Q: The target is a type II toxin-antitoxin system RelE/ParE family toxin from an Acidobacteriota bacterium: MKYSVIKRPGAADDIEECFFHIAKDNREIGSAFLVAVEDGLEELAEFPLLGKAIELRYKEVGDVRMWHVKGFDNYLIFYTVQGNNIVVTRVLHGSRDIDDLLS

The starting nanobody, numbered sequentially, is: QVQLQESGGGLVQAGGSLRLSCAASGSISSDALMGWYRQAPGKLRELVAAITGEGLTEYADSVKGRFTISRDNAKNTVYLQMNSLKAEDTAVYYCNAKDRNFYYDLDYWGQGTQVTVSS

Computed backbone of the complex, before any changes:
């Protein structure tokens, strides 16, 4: 069964911000990042367990899962599984304080 | 330095069973995602089954009800029990381990073991 993907507004903004940060140095690498994000979301839509369940200090929305963007290992997709939906909550650079940003 | 060694492949008649084993050598976290992929000639490698450190499982639709994945954390070994085998299950089966956290994403593959289902 394939899940539907819903990007929350914060995740959509995150993806755009990540794209512009990367693309300022090289537009082709920026475009590759967008493709890698979409390819990852398609894979997670088929197999949500591919993302790793993470423990957060505050659990307000159920289990949050993390997936490294292929080829961009410092960038992380955060999502939850809600019914038949993959809900993408954030896309963040791994150097940030993830617990605070997801709480 | 994790190495994955598959065993248990071979030739089997349709309707038969095989049990694949994959032993991980080296240091791998107990919460790593373990799984089996397969690749038939001319096709892309596809996920067959995966199991989390907590024991949650996922299966490809084509194998649900026939295949069972399990793991023995004490032995760092994952198993795939394949029942009611069909010709369509003929493929090279690869063991996979994904050891990840916020800082790294380490993806390990075995060399593969051939499963051939004859009619």
């Amino acid at each position: 069964m394939k899940y539907s993907v819903i990007k929350r507004p914060g995740a959509a903004d995150d993806i755009e911000e990540c794209f512009f940060h990367i693309a300022k140095d090289n537009r082709e690498i920026g475009s590759a990042f967008l493709v890698a994000v979409e390819d990852g979301l398609e894979e997670l839509a088929e197999f949500p367990l591919l993302g790793k369940a993470i423990e957060l200090r505050y659990k307000e929305v159920g289990d949050v899962r993390m997936w490294h963007v292929k080829g961009f290992d410092n960038y992380l997709i955060f999502y939850t599984v809600q019914g038949n939906n993959i809900v993408v909550t954030r896309v963040l650079h791994g150097s940030r304080d993830i617990d605070d940003l997801l709480s | 330095q994790v190495q994955l060694q598959e065993s248990g492949g071979g030739l089997v008649q349709a309707g038969g069973s095989l049990r694949l084993s994959c032993a991980a050598s080296g240091s791998i976290s107990s919460d790593a995602l373990m799984g089996w992929y397969r690749q038939a000639p001319g096709k892309l490698r596809e996920l067959v089954a995966a199991i989390t450190g907590e024991g949650l499982t996922e299966y490809a639709d084509s194998v649900k009800g026939r295949f069972t994945i399990s793991r023995d954390n004490a032995k760092n070994t994952v198993y795939l029990q394949m029942n009611s085998l069909k010709a369509e299950d003929t493929a090279v089966y690869y063991c996979n381990a994904k050891d990840r956290n916020f800082y790294y994403d380490l993806d390990y593959w075995g060399q593969g073991t051939q499963v051939t289902v004859s009619s």

A: All structures and binding outcomes here are computed, not measured.

Q: The first candidate changes D to Y at position 31, F to L at 102 and Y to W at 103. D31 forms a salt bridge with target K52, F102 nestles against target I54, M66, F78 and I98, and Y103 has no stable partner. What happens?

A: Predicted binding is much weaker, and no reliable pose emerges. Losing a charge pair and shrinking a hydrophobic anchor could both hurt. The starting design remains the template.

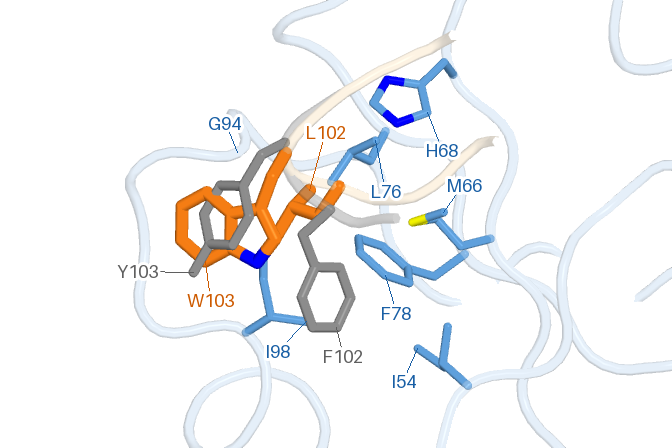
F to L at 102 and Y to W at 103 are overlaid on the template's pose near target I54, M66 and I98, with old side chains gray, new ones orange and target residues blue. Here and below, any dashes link polar atoms that lie close in one sampled model; the text goes by what most predictions agree on, which may be fewer bonds.

Q: What about D to N at position 31, T to I at 52 and D to N at 105? D31 pairs with target K52, T52 touches target L49, and D105 rests on target H68 near the like-charged D73.

A: This is a far poorer predicted binder, with no dependable placement. Neutralizing D105 should ease repulsion, but the other changes may outweigh that.

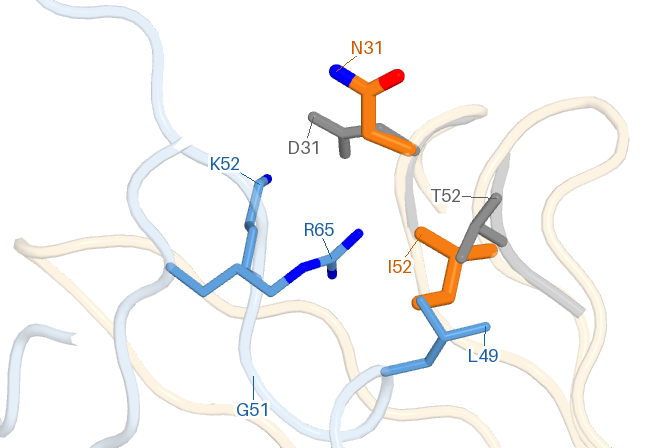
D to N at 31 and T to I at 52 are overlaid on the template's pose near target L49 and K52.

Q: Next come L to E at position 33, L to N at 56 and Y to N at 104. The leucines contact target L50 and L49 respectively, while Y104's backbone hydrogen-bonds to target H68.

A: These are predicted to diminish binding sharply, leaving the pose uncertain. Polar side chains probably suit the target's leucines badly.

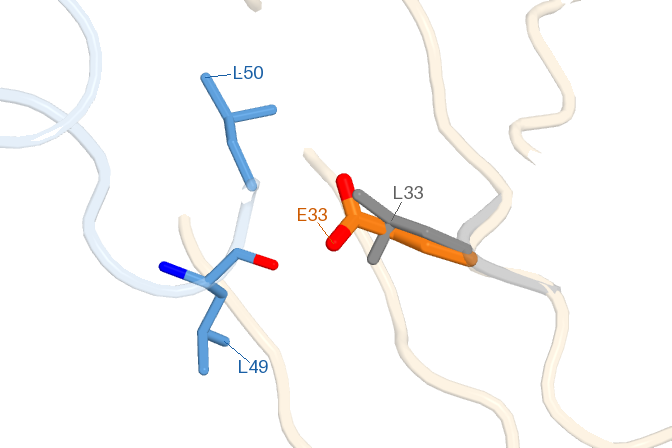
L to E at 33 is overlaid on the template's pose beside target L49 and L50.

Q: And D to S at position 31, L to F at 33 and D to M at 105, which meet target K52, L50 and H68 respectively?

A: Expect a much weaker binder, without a settled pose. Serine cannot maintain the salt bridge, one possible cause.

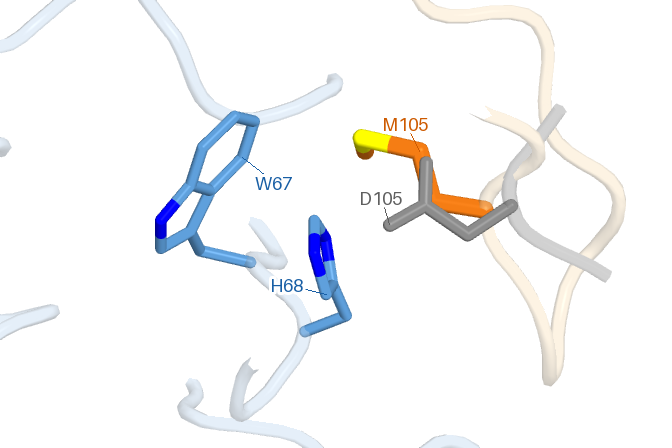
D to M at 105 is shown with target W67 and H68.

Q: Suppose L becomes Y at position 33, Y becomes A at 103 and Y becomes H at 104. Only L33 and Y104 have steady partners, target L50 and H68.

A: Predicted binding is far weaker, with no trustworthy pose. Tyrosine might crowd the leucine patch, though its effect is not isolated.

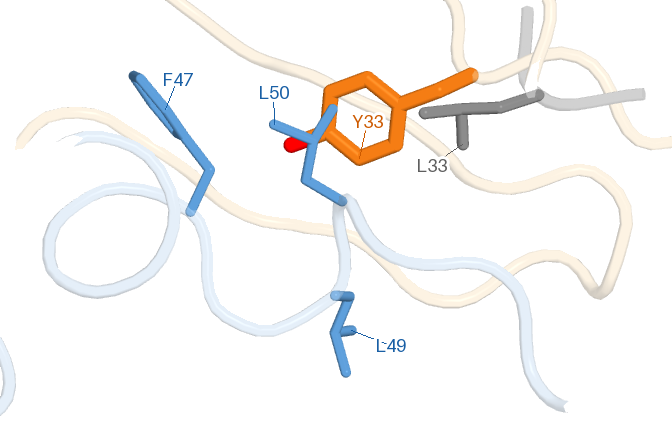
L to Y at 33 is shown with target F47, L49 and L50.

Q: How about K to S at position 98, R to L at 100 and Y to D at 104? K98 grazes target L50, R100 lies along target K52 and hydrogen-bonds to it and L50, and Y104 bonds to target H68.

A: The candidate is a much poorer predicted binder and lacks a clear pose. Branched leucine may fit badly where a long, flexible chain lies.

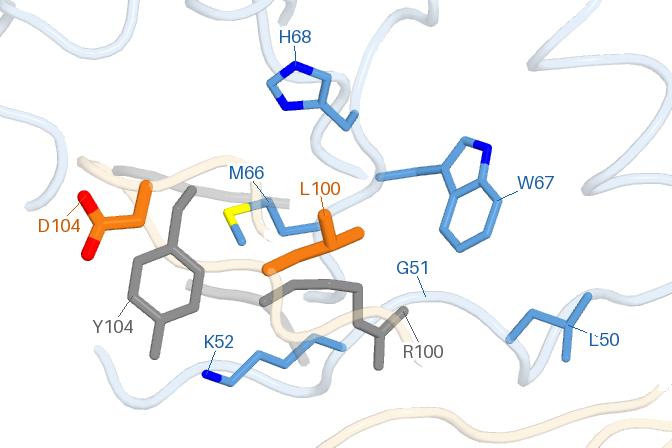
R to L at 100 and Y to D at 104 are shown near target K52, W67 and H68.

Q: Consider T to W at position 57, E to R at 58 and R to W at 100. T57 brushes target L49, E58 contacts target F47 and L49 and bonds to the latter's backbone, and R100 engages target L50 and K52.

A: Predicted binding is again much weaker, with the pose unresolved. Reversing a charge and adding two bulky rings plausibly disrupts the fit.

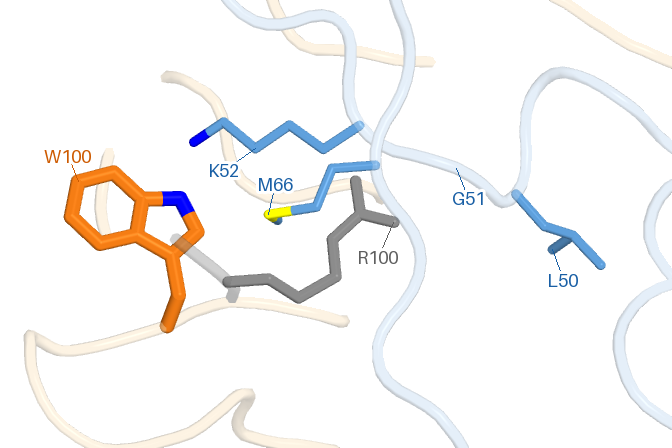
R to W at 100 is overlaid on the template's pose near target L50 and K52.

Q: What of E to L at position 58, Y to L at 59 and N to K at 101? E58 holds target F47 and L49, Y59 skims F47, and N101's backbone bonds to target H68.

A: Together they are predicted to diminish binding greatly, and no convincing pose appears. Leucine's side chain cannot hydrogen-bond, and the new lysine may repel target K52.

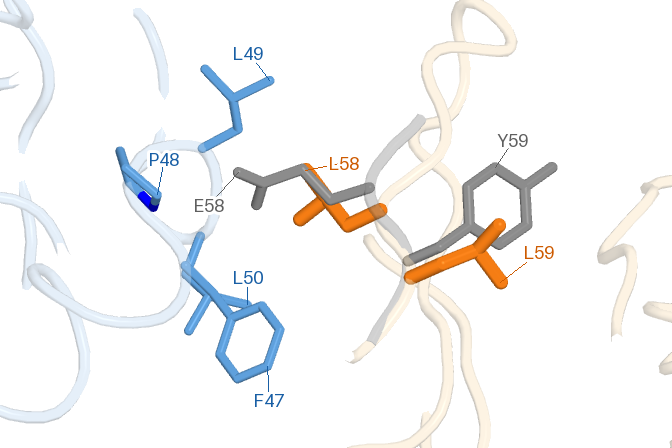
E to L at 58 and Y to L at 59 are shown beside target F47 and L49.

Q: Take L to P at position 33, F to Y at 102 and Y to V at 103. L33 touches target L50, F102 occupies the patch around target M66, and Y103 has no consistent contact.

A: A far weaker binder is expected, its placement unclear. Proline could distort CDR1, and tyrosine's hydroxyl may be unwelcome among hydrophobic residues.

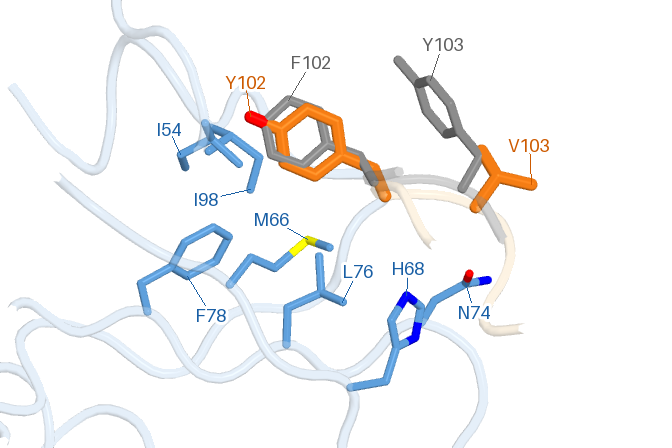
F to Y at 102 and Y to V at 103 are shown near target I54, M66 and I98.

Q: And D to T at position 31, L to F at 33 and L to Y at 56, whose current partners are target K52, L50 and L49 respectively?

A: Predicted binding is much weaker, with no reliable pose. The salt bridge goes, and two larger rings may crowd the target's leucines.

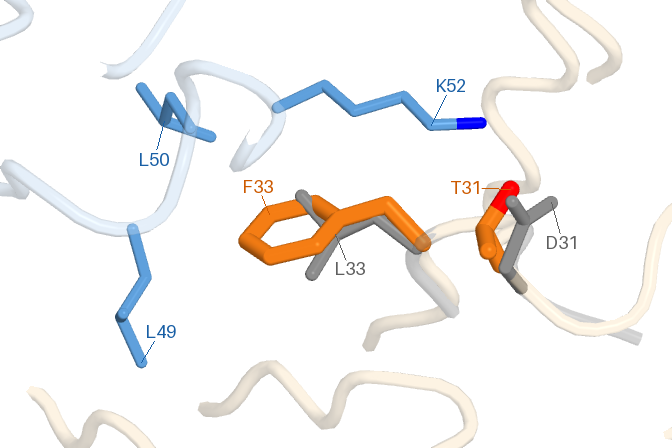
D to T at 31 and L to F at 33 are overlaid on the template's pose near target L50 and K52.

Q: Now L to F at position 33, T to N at 52 and N to D at 101? The old residues meet target L50, L49 and H68 respectively.

A: This is a poorer predicted binder. F33 still contacts target L50, so a ring can fit there. D101 keeps its backbone bond and pairs with target K52, and binder E54 pairs with target R65. But N52 only grazes target L49 and R65, and that looser packing may outweigh the new salt bridges.

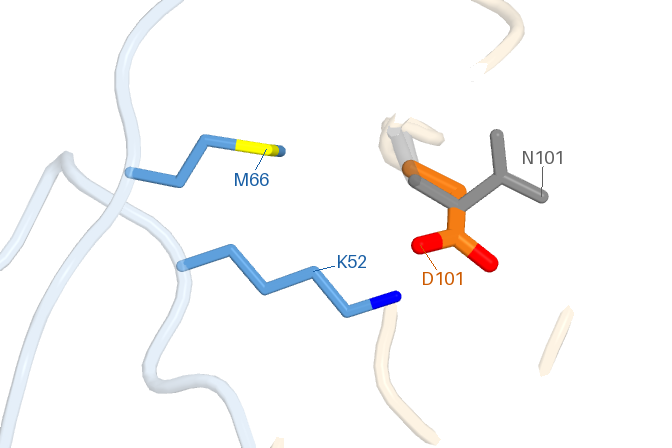
N to D at 101 is shown with target K52 and M66.

Q: What about D to F at position 31, N to T at 101 and D to E at 107? D31 pairs with target K52, N101 bonds to target H68, and D107 scarcely reaches target K70.

A: Expect a much weaker binder with an undetermined pose. Every candidate lacking D31 has fared this way, suggesting its charge matters. The template is still the starting design.

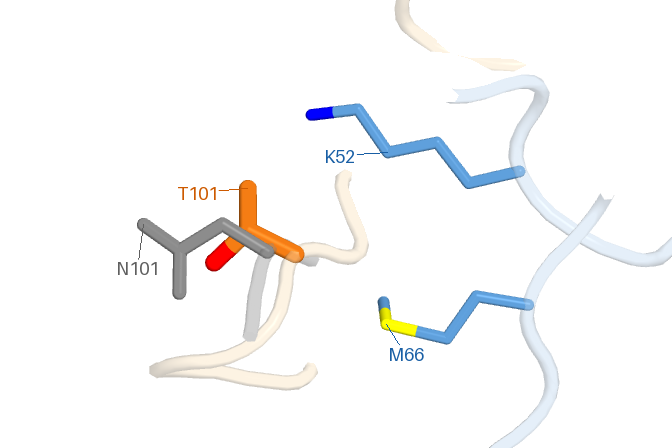
N to T at 101 is shown with target K52 and M66.

Q: Next are R to M at position 100, Y to T at 104 and D to V at 105. R100 engages target L50 and K52, Y104 bonds to target H68, and D105 sits on H68 near target D73.

A: Predicted binding is stronger, and this becomes the template. M100 loses the bond to target L50 but keeps its hold on K52 and adds packing with W67 and H68. T104 retains the backbone bond, and V105 contacts target H68 and D73. Binder L33 and K98 also reach target W67, and binder L47 reaches target L50, although F102 leaves target F78. Removing like charges near K52 and D73 while improving packing probably helps, but the credit cannot be divided.

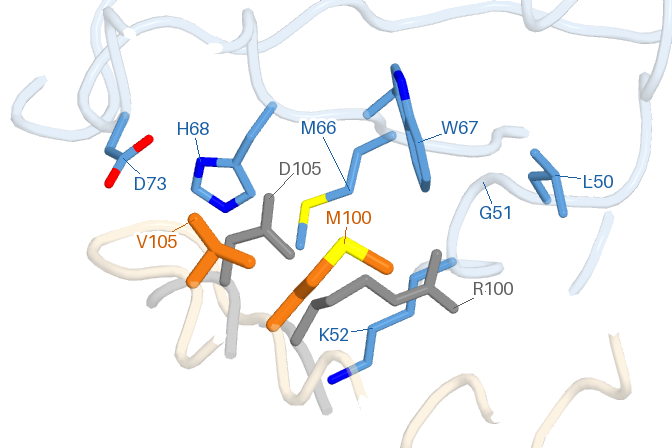
R to M at 100 and D to V at 105 are shown with target K52, W67, H68 and D73.

Q: From there, what about L to R at position 33, E to A at 58 and N to Y at 101? L33 contacts target L50 and W67, E58 spans target F47, L49 and L50, and N101 bonds to target H68.

A: They are predicted to diminish binding severely, leaving no credible pose. Arginine likely brings charge into a hydrophobic spot, while alanine gives up E58's reach.

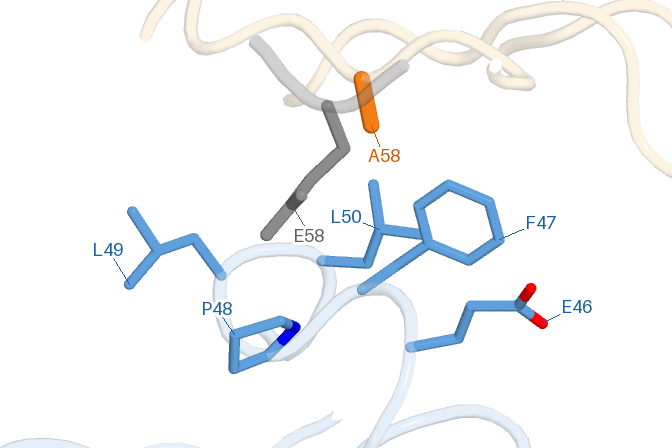
E to A at 58 is shown with target F47, L49 and L50.

Q: And D to E at position 99, Y to T at 103 and L to T at 106? Only Y103 has a steady partner, target G94.

A: This is a better predicted binder and becomes the template. T103 still touches target G94, which F102 now reaches too, while E99 and T106 make no lasting contact. The contacts explain little; CDR3 may simply settle better.

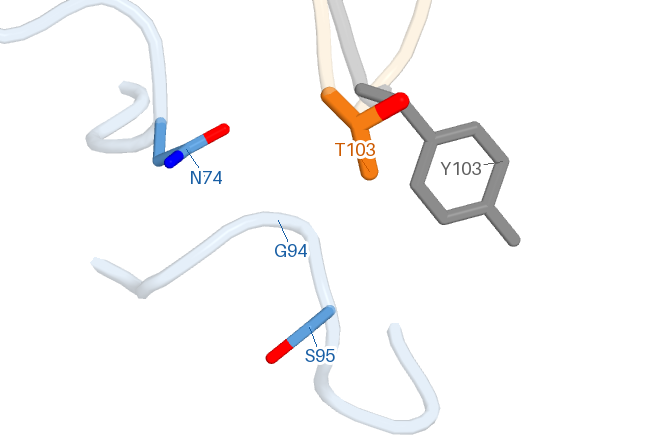
Y to T at 103 is shown with target N74, G94 and S95.

Q: How about E to F at position 54, L to P at 56 and M to L at 100? E54 pairs with target R65, L56 touches target L49, and M100 lies against target K52 and W67.

A: Predicted binding is far weaker, without a dependable pose. The lost salt bridge, a proline in CDR2 and branching at 100 could each contribute.

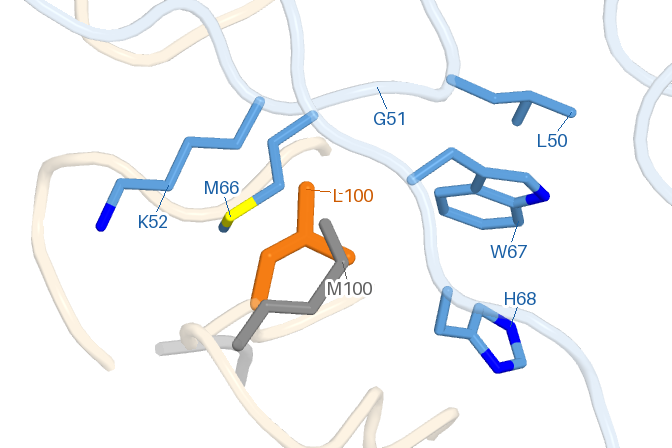
M to L at 100 is shown with target K52, W67 and H68.

Q: What about L to I at position 33, T to S at 57 and E to Y at 58? L33 contacts target L50 and W67, T57 brushes target L49, and E58 spans target F47, L49 and L50.

A: A much weaker binder is expected. I33 and Y58 keep those partners, including the bond to target L49's backbone, while S57 has no steady contact. Binder T52 gains target L50, but binder L47, D61 and F102 lose their contacts with target L50, M1 and G94 respectively. Tyrosine's bulk may shift the whole nanobody.

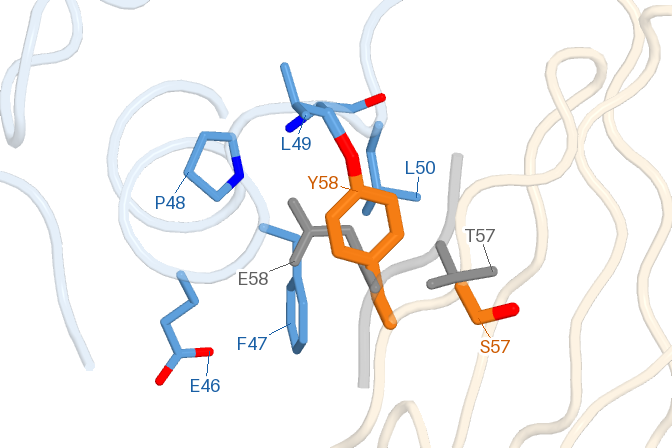
E to Y at 58 and T to S at 57 are shown near target F47, L49 and L50.

Q: Which design comes out best?

A: The template carrying E99, M100, T103, T104, V105 and T106, all in CDR3. Its predicted binding is far stronger than the starting design's, and its modelled interface is confident: QVQLQESGGGLVQAGGSLRLSCAASGSISSDALMGWYRQAPGKLRELVAAITGEGLTEYADSVKGRFTISRDNAKNTVYLQMNSLKAEDTAVYYCNAKEMNFTTVTDYWGQGTQVTVSS

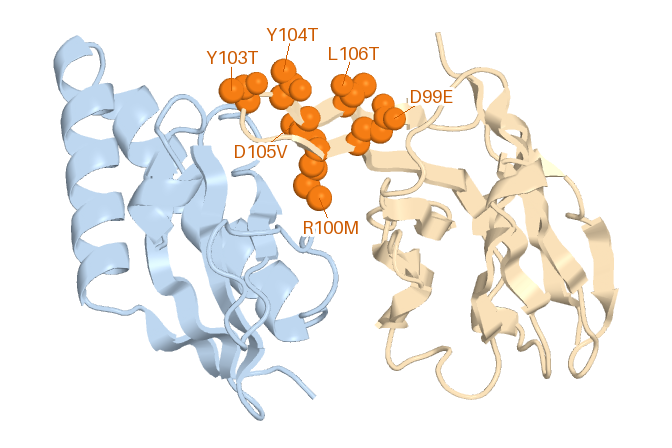
The final complex shows the target in pale blue, the binder in pale orange and the changed side chains as orange spheres.

Q: What does this target want from a binder?

A: The predictions favor leucines at binder positions 33, 47 and 56, together with E58, covering target F47, L49 and L50. Acidic side chains at 31 and 54 complement target K52 and R65, and D61 bonds to target M1's backbone. In CDR3, they favor flexible, uncharged methionine at 100 against target K52 and W67, phenylalanine at 102 against target M66, L76 and I98, compact threonine at 103, and valine at 105 beside target H68 and D73.

They disfavor giving up D31, E58 or F102, putting charge or proline on the leucine patch, and placing like charges together. Because changes always come in groups, each preference for a single position remains an inference.